# A Nanobody on a Plant TIR Domain: Reading an Interface Swap by Swap

## The target and its site

The target is a plant protein domain annotated as an ADP-ribosyl cyclase/cyclic ADP-ribose hydrolase, from the flowering-plant group Mesangiospermae. Its sequence is that of a TIR domain, a fold best known in plants from immune receptors.

Target sequence: MASTSTQKASSVTISHTYDVFLSFRGEDTRKNFTDHLYKNLDAYGICTFRDDEELEKGRDIAFDLSRAIEESKIFIVIFSKNYANSRWCLNELLKIIESMEEEGKIVLPIFYHVNPSDVRKQLGSYGDAFANHEKDADEEKKARIQKWRTALSKASNLSGWHIDEQ

The binder is a nanobody, a single antibody domain that meets its target mainly through three loops, CDR1, CDR2 and CDR3.

Starting binder: QVQLVESGGGLVQAGDSLRLSCAASGLTLSRSFSGWFRQAPGREREFVASIGPGSDSTYGTDSVKGRFAISRDNAKNTMYLQMNSLKPEDTAVYYCAALSFHRGANYGMYWGQGTQVTVSS

A model of the two together, with the target as the first chain:
Amino acid sequence: MASTSTQKASSVTISHTYDVFLSFRGEDTRKNFTDHLYKNLDAYGICTFRDDEELEKGRDIAFDLSRAIEESKIFIVIFSKNYANSRWCLNELLKIIESMEEEGKIVLPIFYHVNPSDVRKQLGSYGDAFANHEKDADEEKKARIQKWRTALSKASNLSGWHIDEQ
Amino acid sequence: QVQLVESGGGLVQAGDSLRLSCAASGLTLSRSFSGWFRQAPGREREFVASIGPGSDSTYGTDSVKGRFAISRDNAKNTMYLQMNSLKPEDTAVYYCAALSFHRGANYGMYWGQGTQVTVSS
């Protein structure tokens, strides 16, 4: 095997363990809040995984979200206007909440220009997102939609941080 | 090992000011997301204000906007909440909290024990 694989094997526990996993809707926050947070964390030596849905285009199916979550200790979930429009974000949230409940991992919700009660109750833009998900849903999709709703309610009941304009 | 200790609460009249302090040990506030939460009797704990790591960026909930200001003294490793124009609705136990990203035993969300603020009309 090439020498590059050997170096990874000898340091794998450090290089494959993320301190922070960022869950966010790229359309809403990639170029502003999330980028600034990521750069700040990186500048302080905090190994941060940034799950950017935009890279899905052209990405093969080999991306292993479960491994990325398993390798992370703290999850920062950035709830923004269009977060719930993304099935990627909602499926990711399901796995994050599972890791919190099963493994005791820490989840910090950040409410970015959204009302926490709208996230908790799926109202406003979150209500609109779920109305769209529910169109023509079969029994399997209806069950998944209920899991998404439950995950949002659980996450929004955690002690979280609010980001409003100054 | 990590401790957050609030002080400065008390009984005041509507319209008065108070300054809460949160002294930290075992973690560095300037490398943390830190902030204040409050819990009124019979209600869930709610976010009040936060200050980000390594920056002057501060955020506050709408109900306290313009009246409360959060700040941090890095030399003292202490965070403050200046509360002006207090209203009876501000009556609650106030908690400081910090989310630490320091590797090792200091990763996590830490809470103080709380300080009571009571605002009488």

Residues are numbered sequentially along each chain, not by an antibody scheme. Structures and outcomes alike are computed, not measured: variants are ranked by how a structure prediction model scores their interface.

The site is largely greasy. One helix of the target offers L37, N40, L41 and Y44. Neighboring strands supply V20, I74, I76, I106, L108 and I110, and another strand brings W161, H162 and I163. Charge sits at the rim, with D19 and K73 on one side and D164 and E165 on another.

In the starting model, the binder's F101 fills a pocket formed by the target's V20, L41, I46 and I76, while its L99 lies against I74 and L108. Binder R103 forms a salt bridge with D19. Framework residues F37, F47 and W111 cover the stretch from S159 to H162, S50 and M109 also meet W161, and R31 rests on Y44. One feature looks awkward: the binder's D62 lies close to the target's D164, which carries the same charge. This starting binder is the first reference.

## The CDR2 turn and the tip of CDR1

The first variant carried P53V. P53 sits in CDR2, where its backbone hydrogen-bonds to the target's N40. Predicted affinity decreased, and the reference stayed as it was. The model did not settle on a reliable placement for V53. A backbone bond does not obviously depend on the side chain, so the contacts leave this result unexplained.

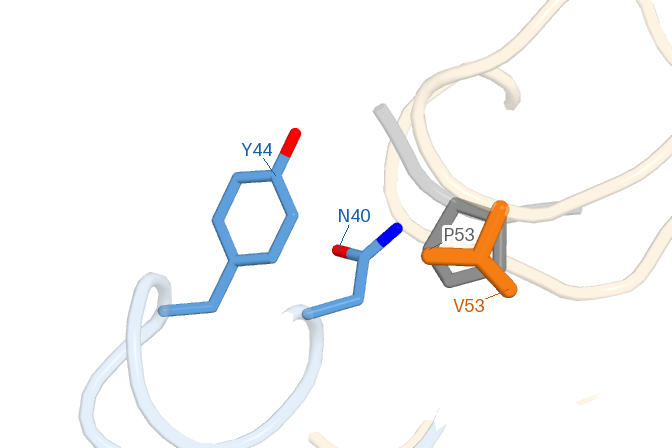
P53V, with the old side chain in gray, the new one in orange and the target's N40 and Y44 in blue. These views use one predicted model apiece and draw its polar contacts as dashes; the description keeps to bonds found in a majority of the models.

The next swap was F33L in CDR1, where the binder's F33 lay against L37 on the target's helix. This variant also ranked worse in the computed comparison, and the reference was kept. L33 had no dependable position in the model. Leucine is smaller and lacks the aromatic ring, but the contacts do not show why that should matter here.

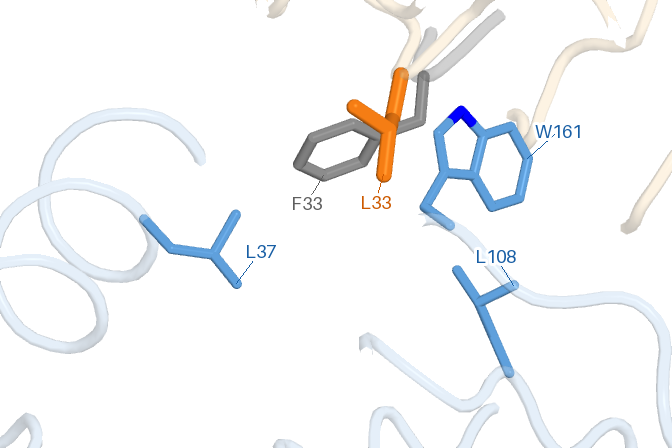
F33L, shown with the target's L37, L108 and W161.

## Toward D19

P53V then returned together with Y107R. Y107, in CDR3, hydrogen-bonded to the target's D19 and also touched K73 and I74. Computed binding was essentially level with the reference, which did not change. V53 kept the backbone bond to N40, and R107 formed a salt bridge with D19 while still touching K73 and I74. The binder's F37 lost its contact with G160. Since P53V alone had ranked worse, the arginine probably made up the difference, plausibly by pairing its positive charge with D19.

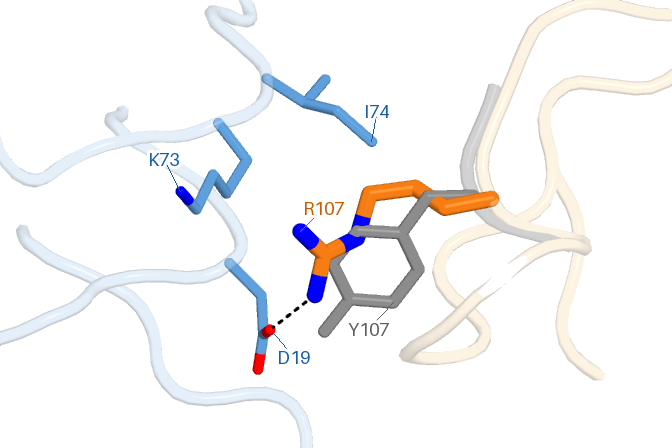
Y107R, shown with the target's D19, K73 and I74.

## Small residues in CDR1 and CDR3

Two glycines were replaced in the next variant, G35S in CDR1 and G108I in CDR3. G35 made only slight contact with the target's W161, and G108 only grazed I74 and I106. The pair is expected to make a weaker binder, so neither swap was carried forward. Neither new side chain was placed with confidence. Added bulk in a tight spot may be to blame, though the two effects cannot be separated.

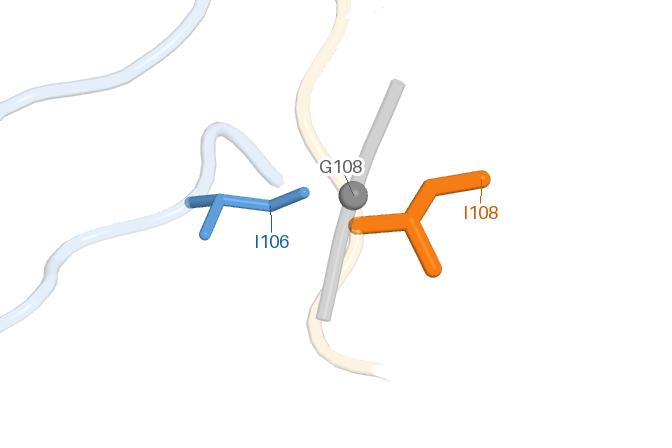
G108I, with the variant laid onto the earlier design's pose, beside the target's I106.

G108 changed again, this time to methionine, alongside S100Y. S100, also in CDR3, had a light touch on the target's I74. The combination was predicted to be severely damaging, and the reference held. Both replacements are much larger than the residues they displaced, and neither found a trustworthy position. Crowding is again a reasonable guess, with the blame undivided.

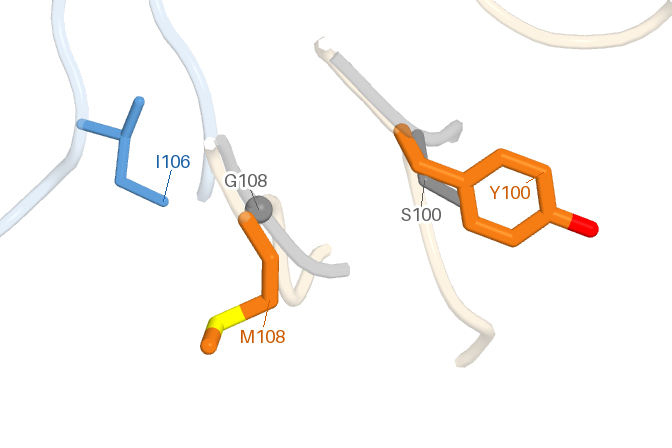
G108M and S100Y, with the variant laid onto the earlier design's pose, near the target's I106.

## CDR1 and CDR3 changed together

The next variant combined S30M, F33L and Y107R. S30 brushed the target's Y44, F33 met L37, and Y107 held its bond to D19 and its contacts with K73 and I74. Computed binding went down, and nothing was carried forward. None of the three new side chains had a clear pose, so the expected pairing of R107 with D19 could not be confirmed. The contacts do not say which swap was responsible.

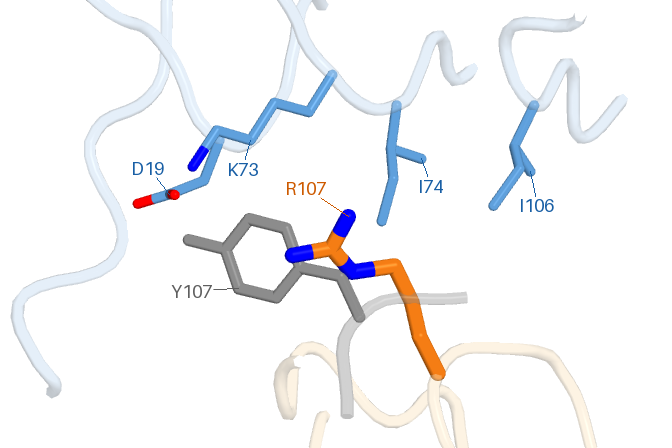
Y107R, shown with the target's D19, K73, I74 and I106.

Another triple brought G54M, F101Y and Y107H. G54, in CDR2, lightly touched the target's Y44; F101 filled the pocket of V20, L41, I46 and I76; Y107 bonded to D19. The variant ranked far worse by prediction, leaving the reference in place. All three new residues were poorly resolved. One possible factor is the hydroxyl that tyrosine would bring to a greasy pocket, but the swaps were not tested singly.

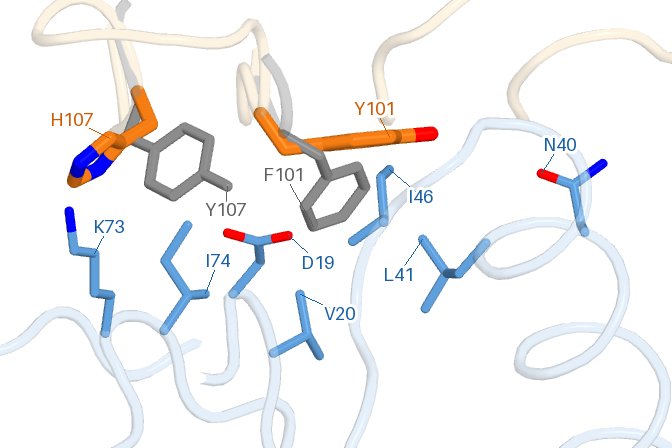
F101Y and Y107H, with the variant laid onto the earlier design's pose, among target residues including D19, V20, L41 and I46.

## Beside W161

S34K was tried alone. S34 is a small CDR1 residue with a marginal contact to the target's W161. The swap is predicted to weaken binding, and S34 remained. The model gave K34 no firm position. A long, charged side chain probably suits this crowded, aromatic neighborhood less well than a small serine.

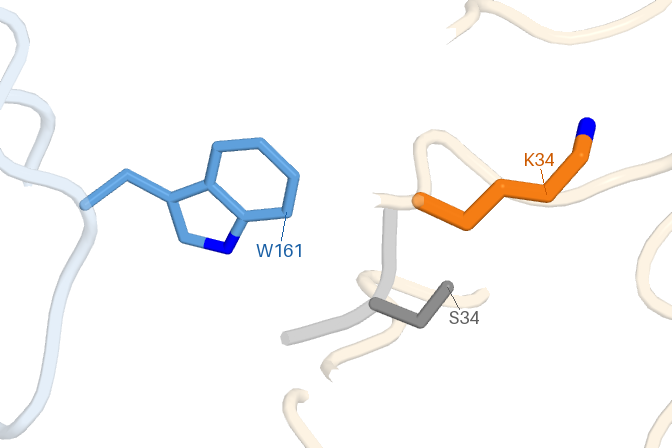
S34K, shown with the target's W161.

## The acid at the rim

The next variant joined Y59I, R103L and Y107E. Y59, at the end of CDR2, lay on the target's I163; R103 formed the salt bridge to D19; Y107 hydrogen-bonded to the same acid. It ranked worse in the computation, and the reference was unchanged. No new side chain was confidently placed. Two of the swaps work against D19 on simple charge grounds, one removing a positive partner and the other adding a negative neighbor. The share of each remains unknown.

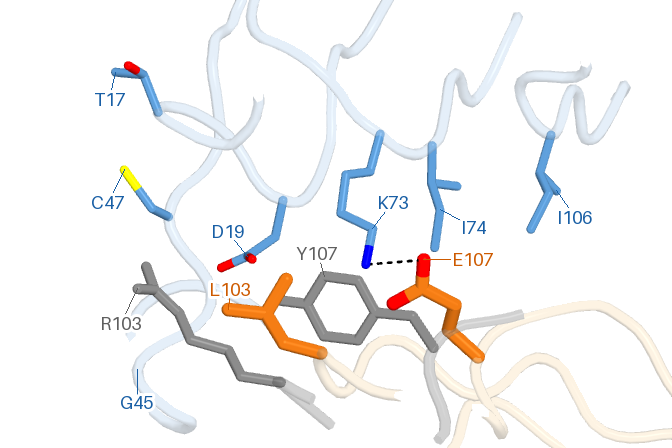
Y107E and R103L, shown with target residues including D19, K73 and I74.

S30M, P53V and Y107R then came together, from S30's slight contact with Y44, P53's backbone bond to N40 and Y107's contacts around D19. This variant is expected to be a stronger binder and became the new reference, with all three swaps carried forward. M30 now lay against Y44, V53 kept the backbone bond, and R107 paired with D19 while touching K73 and I74. The binder's F33 also gained contact with I76. P53V and Y107R without S30M had only matched the start, so the gain here traces to M30, probably through its larger greasy surface against Y44.

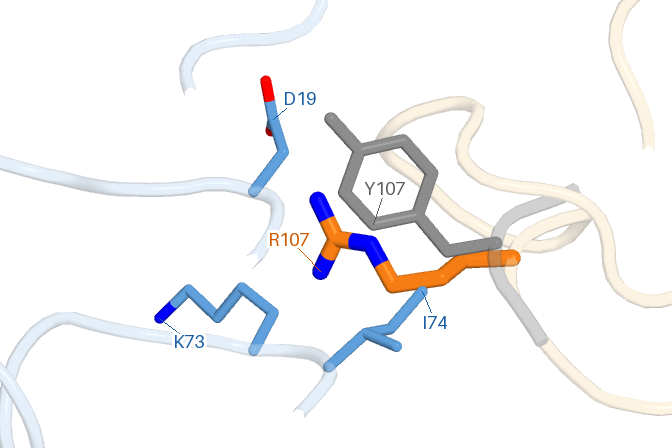
Y107R, shown with the target's D19, K73 and I74.

## The greasy core: positions 33 and 101

Both core phenylalanines were shortened in the next variant, F33V and F101L. In the new reference, the binder's F33 touched L37, I76, L108, I110 and W161, while F101 touched V20, L41, I46, I74 and I76. Predicted affinity fell sharply, and both phenylalanines stayed. Neither replacement was clearly placed. Losing bulk and aromatic surface at two central positions is a likely cause, though the pair does not show which loss mattered more.

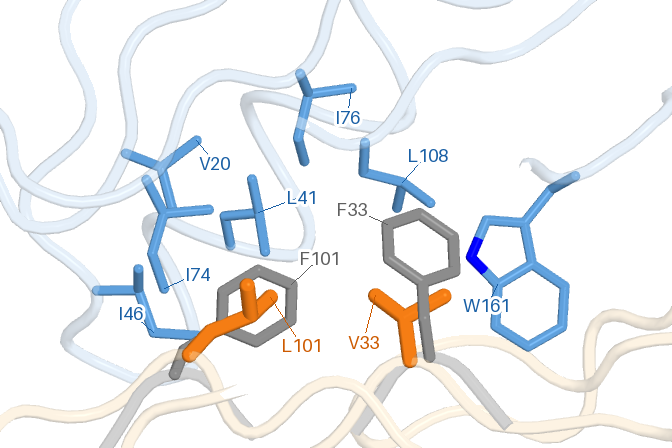
F101L and F33V, shown with target residues including V20, L41, I46, L108 and W161.

F33L was then tried again, now with M30, V53 and R107 present and F33 making the same five contacts. This time the swap was predicted to be advantageous, and L33 joined the reference. L33 kept only its contact with W161, while the binder's K65 gained a hydrogen bond to Q166. Fewer contacts at position 33 do not explain a better rank. What the comparison does show is dependence on context: the same combination without P53V had ranked below the start, so V53 appears to help in this company.

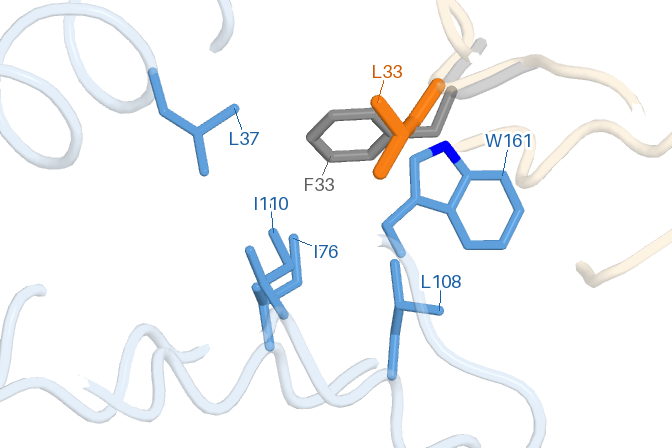
F33L, shown with the target's L37, I76, L108, I110 and W161.

F101T tested the pocket position alone, starting from F101's contacts with V20, L41, I46, I74 and I76. Computed binding dropped by a large margin, and F101 was retained. T101 still reached V20, I46 and I74 but no longer L41 or I76, and K65 lost its bond to Q166. Threonine is smaller and more polar, so it probably fills this greasy pocket poorly.

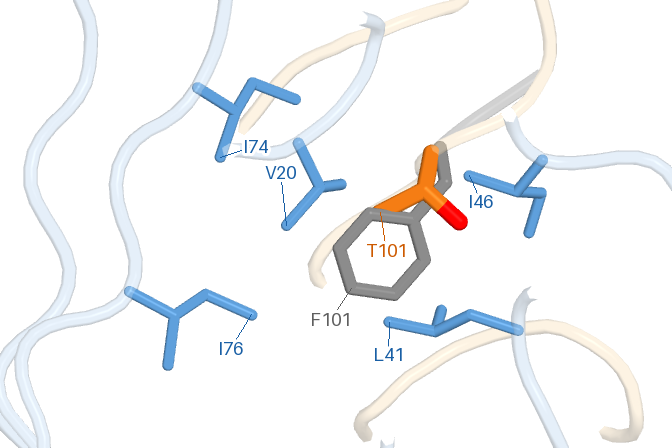
F101T, shown with the target's V20, L41, I46, I74 and I76.

## CDR3 between D19 and W161

R107Y and M109E came next as a pair. R107 held the salt bridge to D19 and touched K73 and I74; M109 lay on W161. The variant was predicted to be strongly damaging, and the reference kept both residues. Neither Y107 nor E109 had a reliable pose. Tyrosine cannot replace the arginine's charge opposite D19, and glutamate brings a charge to a greasy contact; either could contribute.

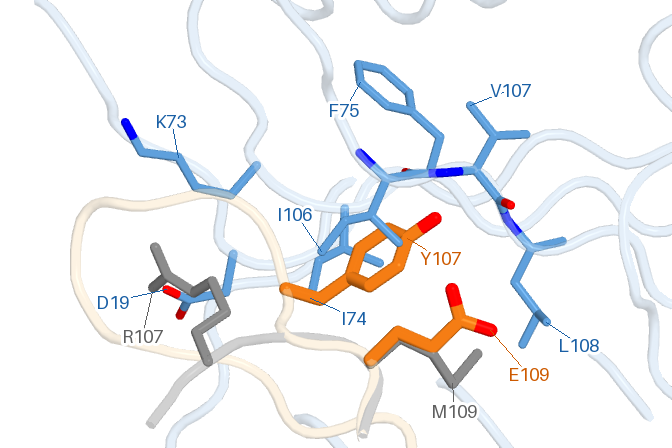
R107Y and M109E, with the variant laid onto the earlier design's pose, among target residues including D19, K73, I74 and L108.

## The outer edge of CDR2

Y59Q replaced the tyrosine that rested on the target's I163. The change was predicted to be tolerated, ranking about level, so Y59 remained in the reference. Q59 still touched I163. M30 regained contact with Y44, while K65 lost its bond to Q166. An uncharged side chain of moderate length seems adequate here, even without a ring.

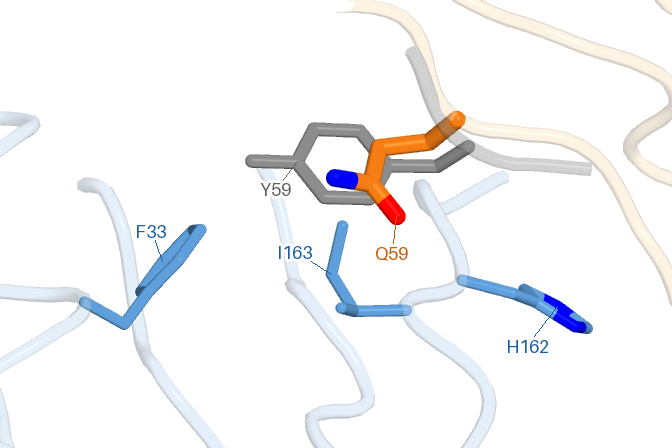
Y59Q, shown with the target's F33, H162 and I163.

The same position then received arginine, Y59R, again in place of the contact with I163. This variant ranked far worse by prediction and was not adopted. R59 had no settled placement. Unlike glutamine, arginine carries a full charge, which probably fits poorly beside greasy I163.

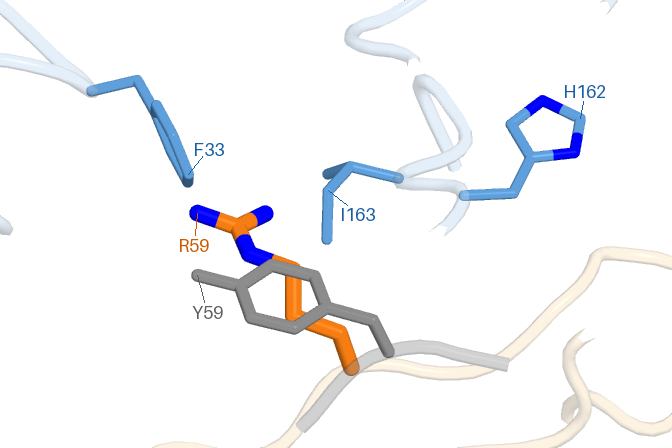
Y59R, shown with the target's F33, H162 and I163.

## Around S57 and M109

S57T and M109L were introduced together. S57, in CDR2, had no steady contact with the target, whereas M109 lay on W161. The pair is expected to strengthen binding, and both swaps entered the reference. T57 still made no steady contact, and L109 kept its place on W161, while K65 lost its contacts with Q166. Leucine preserves the greasy character that W161 meets, but the credit cannot be assigned to either swap.

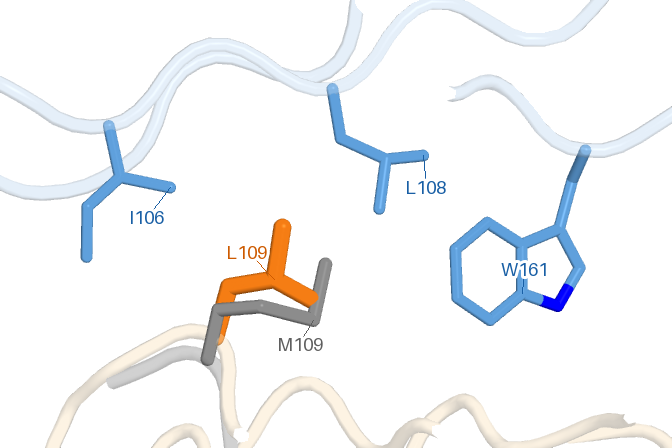
M109L, shown with the target's I106, L108 and W161.

## R31 and Y59

R31Q and Y59L formed the next pair. R31 rested on the target's Y44, and Y59 on I163. Predicted affinity decreased greatly, so the reference kept R31 and Y59. Q31 still touched Y44, but L59 had only a faint contact with the target's F33. Elsewhere, the binder's L33 lost L108 and L109 lost W161. The lost contact with I163 may be part of the cause, though the swaps were not separated.

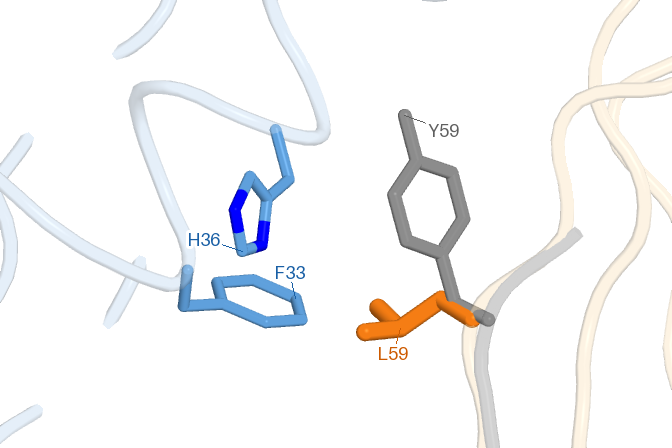
Y59L, with the old binder laid onto the new pose, beside the target's F33 and H36.

## The best design

The overall best is the reference that entered that comparison. It carries S30M, F33L, P53V, S57T, Y107R and M109L, and ranks far better than the start in the computation. The model is confident of its interface, in which V53 now also touches the target's Y44.

Best binder: QVQLVESGGGLVQAGDSLRLSCAASGLTLMRSLSGWFRQAPGREREFVASIGVGSDTTYGTDSVKGRFAISRDNAKNTMYLQMNSLKPEDTAVYYCAALSFHRGANRGLYWGQGTQVTVSS

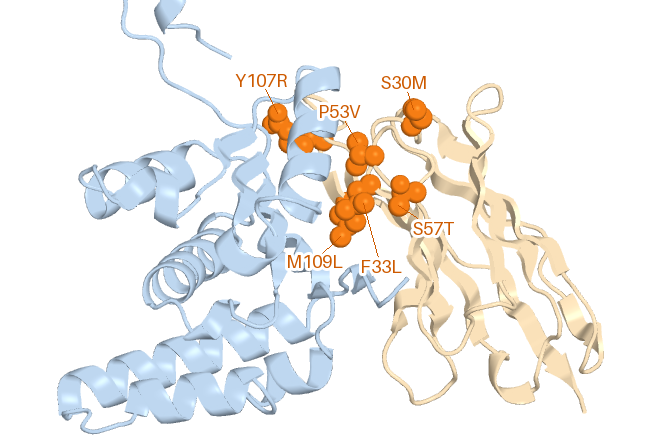
The whole final complex, with the target in pale blue, the binder in pale orange and the side chains that differ from the start as orange spheres.

## What this target wants from a binder

The predictions most clearly favor a large, greasy, aromatic side chain at binder position 101, in the pocket of V20, L41, I46, I74 and I76. Threonine alone was strongly damaging there, and leucine and tyrosine fared badly in combinations.

Near D19, they favor positive charge. R103 and R107 both pair with this acid in the best design, although R107's benefit depended on its companions, and R103 was changed only within a group.

Position 33 favors a greasy residue, but the choice depends on its surroundings: leucine ranked worse in the starting binder and better once M30, V53 and R107 were present. V53 likewise looked poor alone and useful in company. Methionine at position 30 is favored beside Y44 when V53 and R107 accompany it.

At position 59, next to I163, tyrosine and glutamine look interchangeable, while arginine is best avoided. At 109, facing W161, a greasy side chain seems suitable; leucine's benefit is not separated from that of T57, nor glutamate's harm from that of Y107.

The predictions also favor keeping S34 small and uncharged. They urge caution about adding bulk at G35, S100 and G108, though those positions were never tested singly. F37, F47, S50, L99 and W111 keep their contacts in the best design but were never swapped, so their importance is only implied. D62 still sits near the like-charged D164, an untested spot where removing the repulsion might help.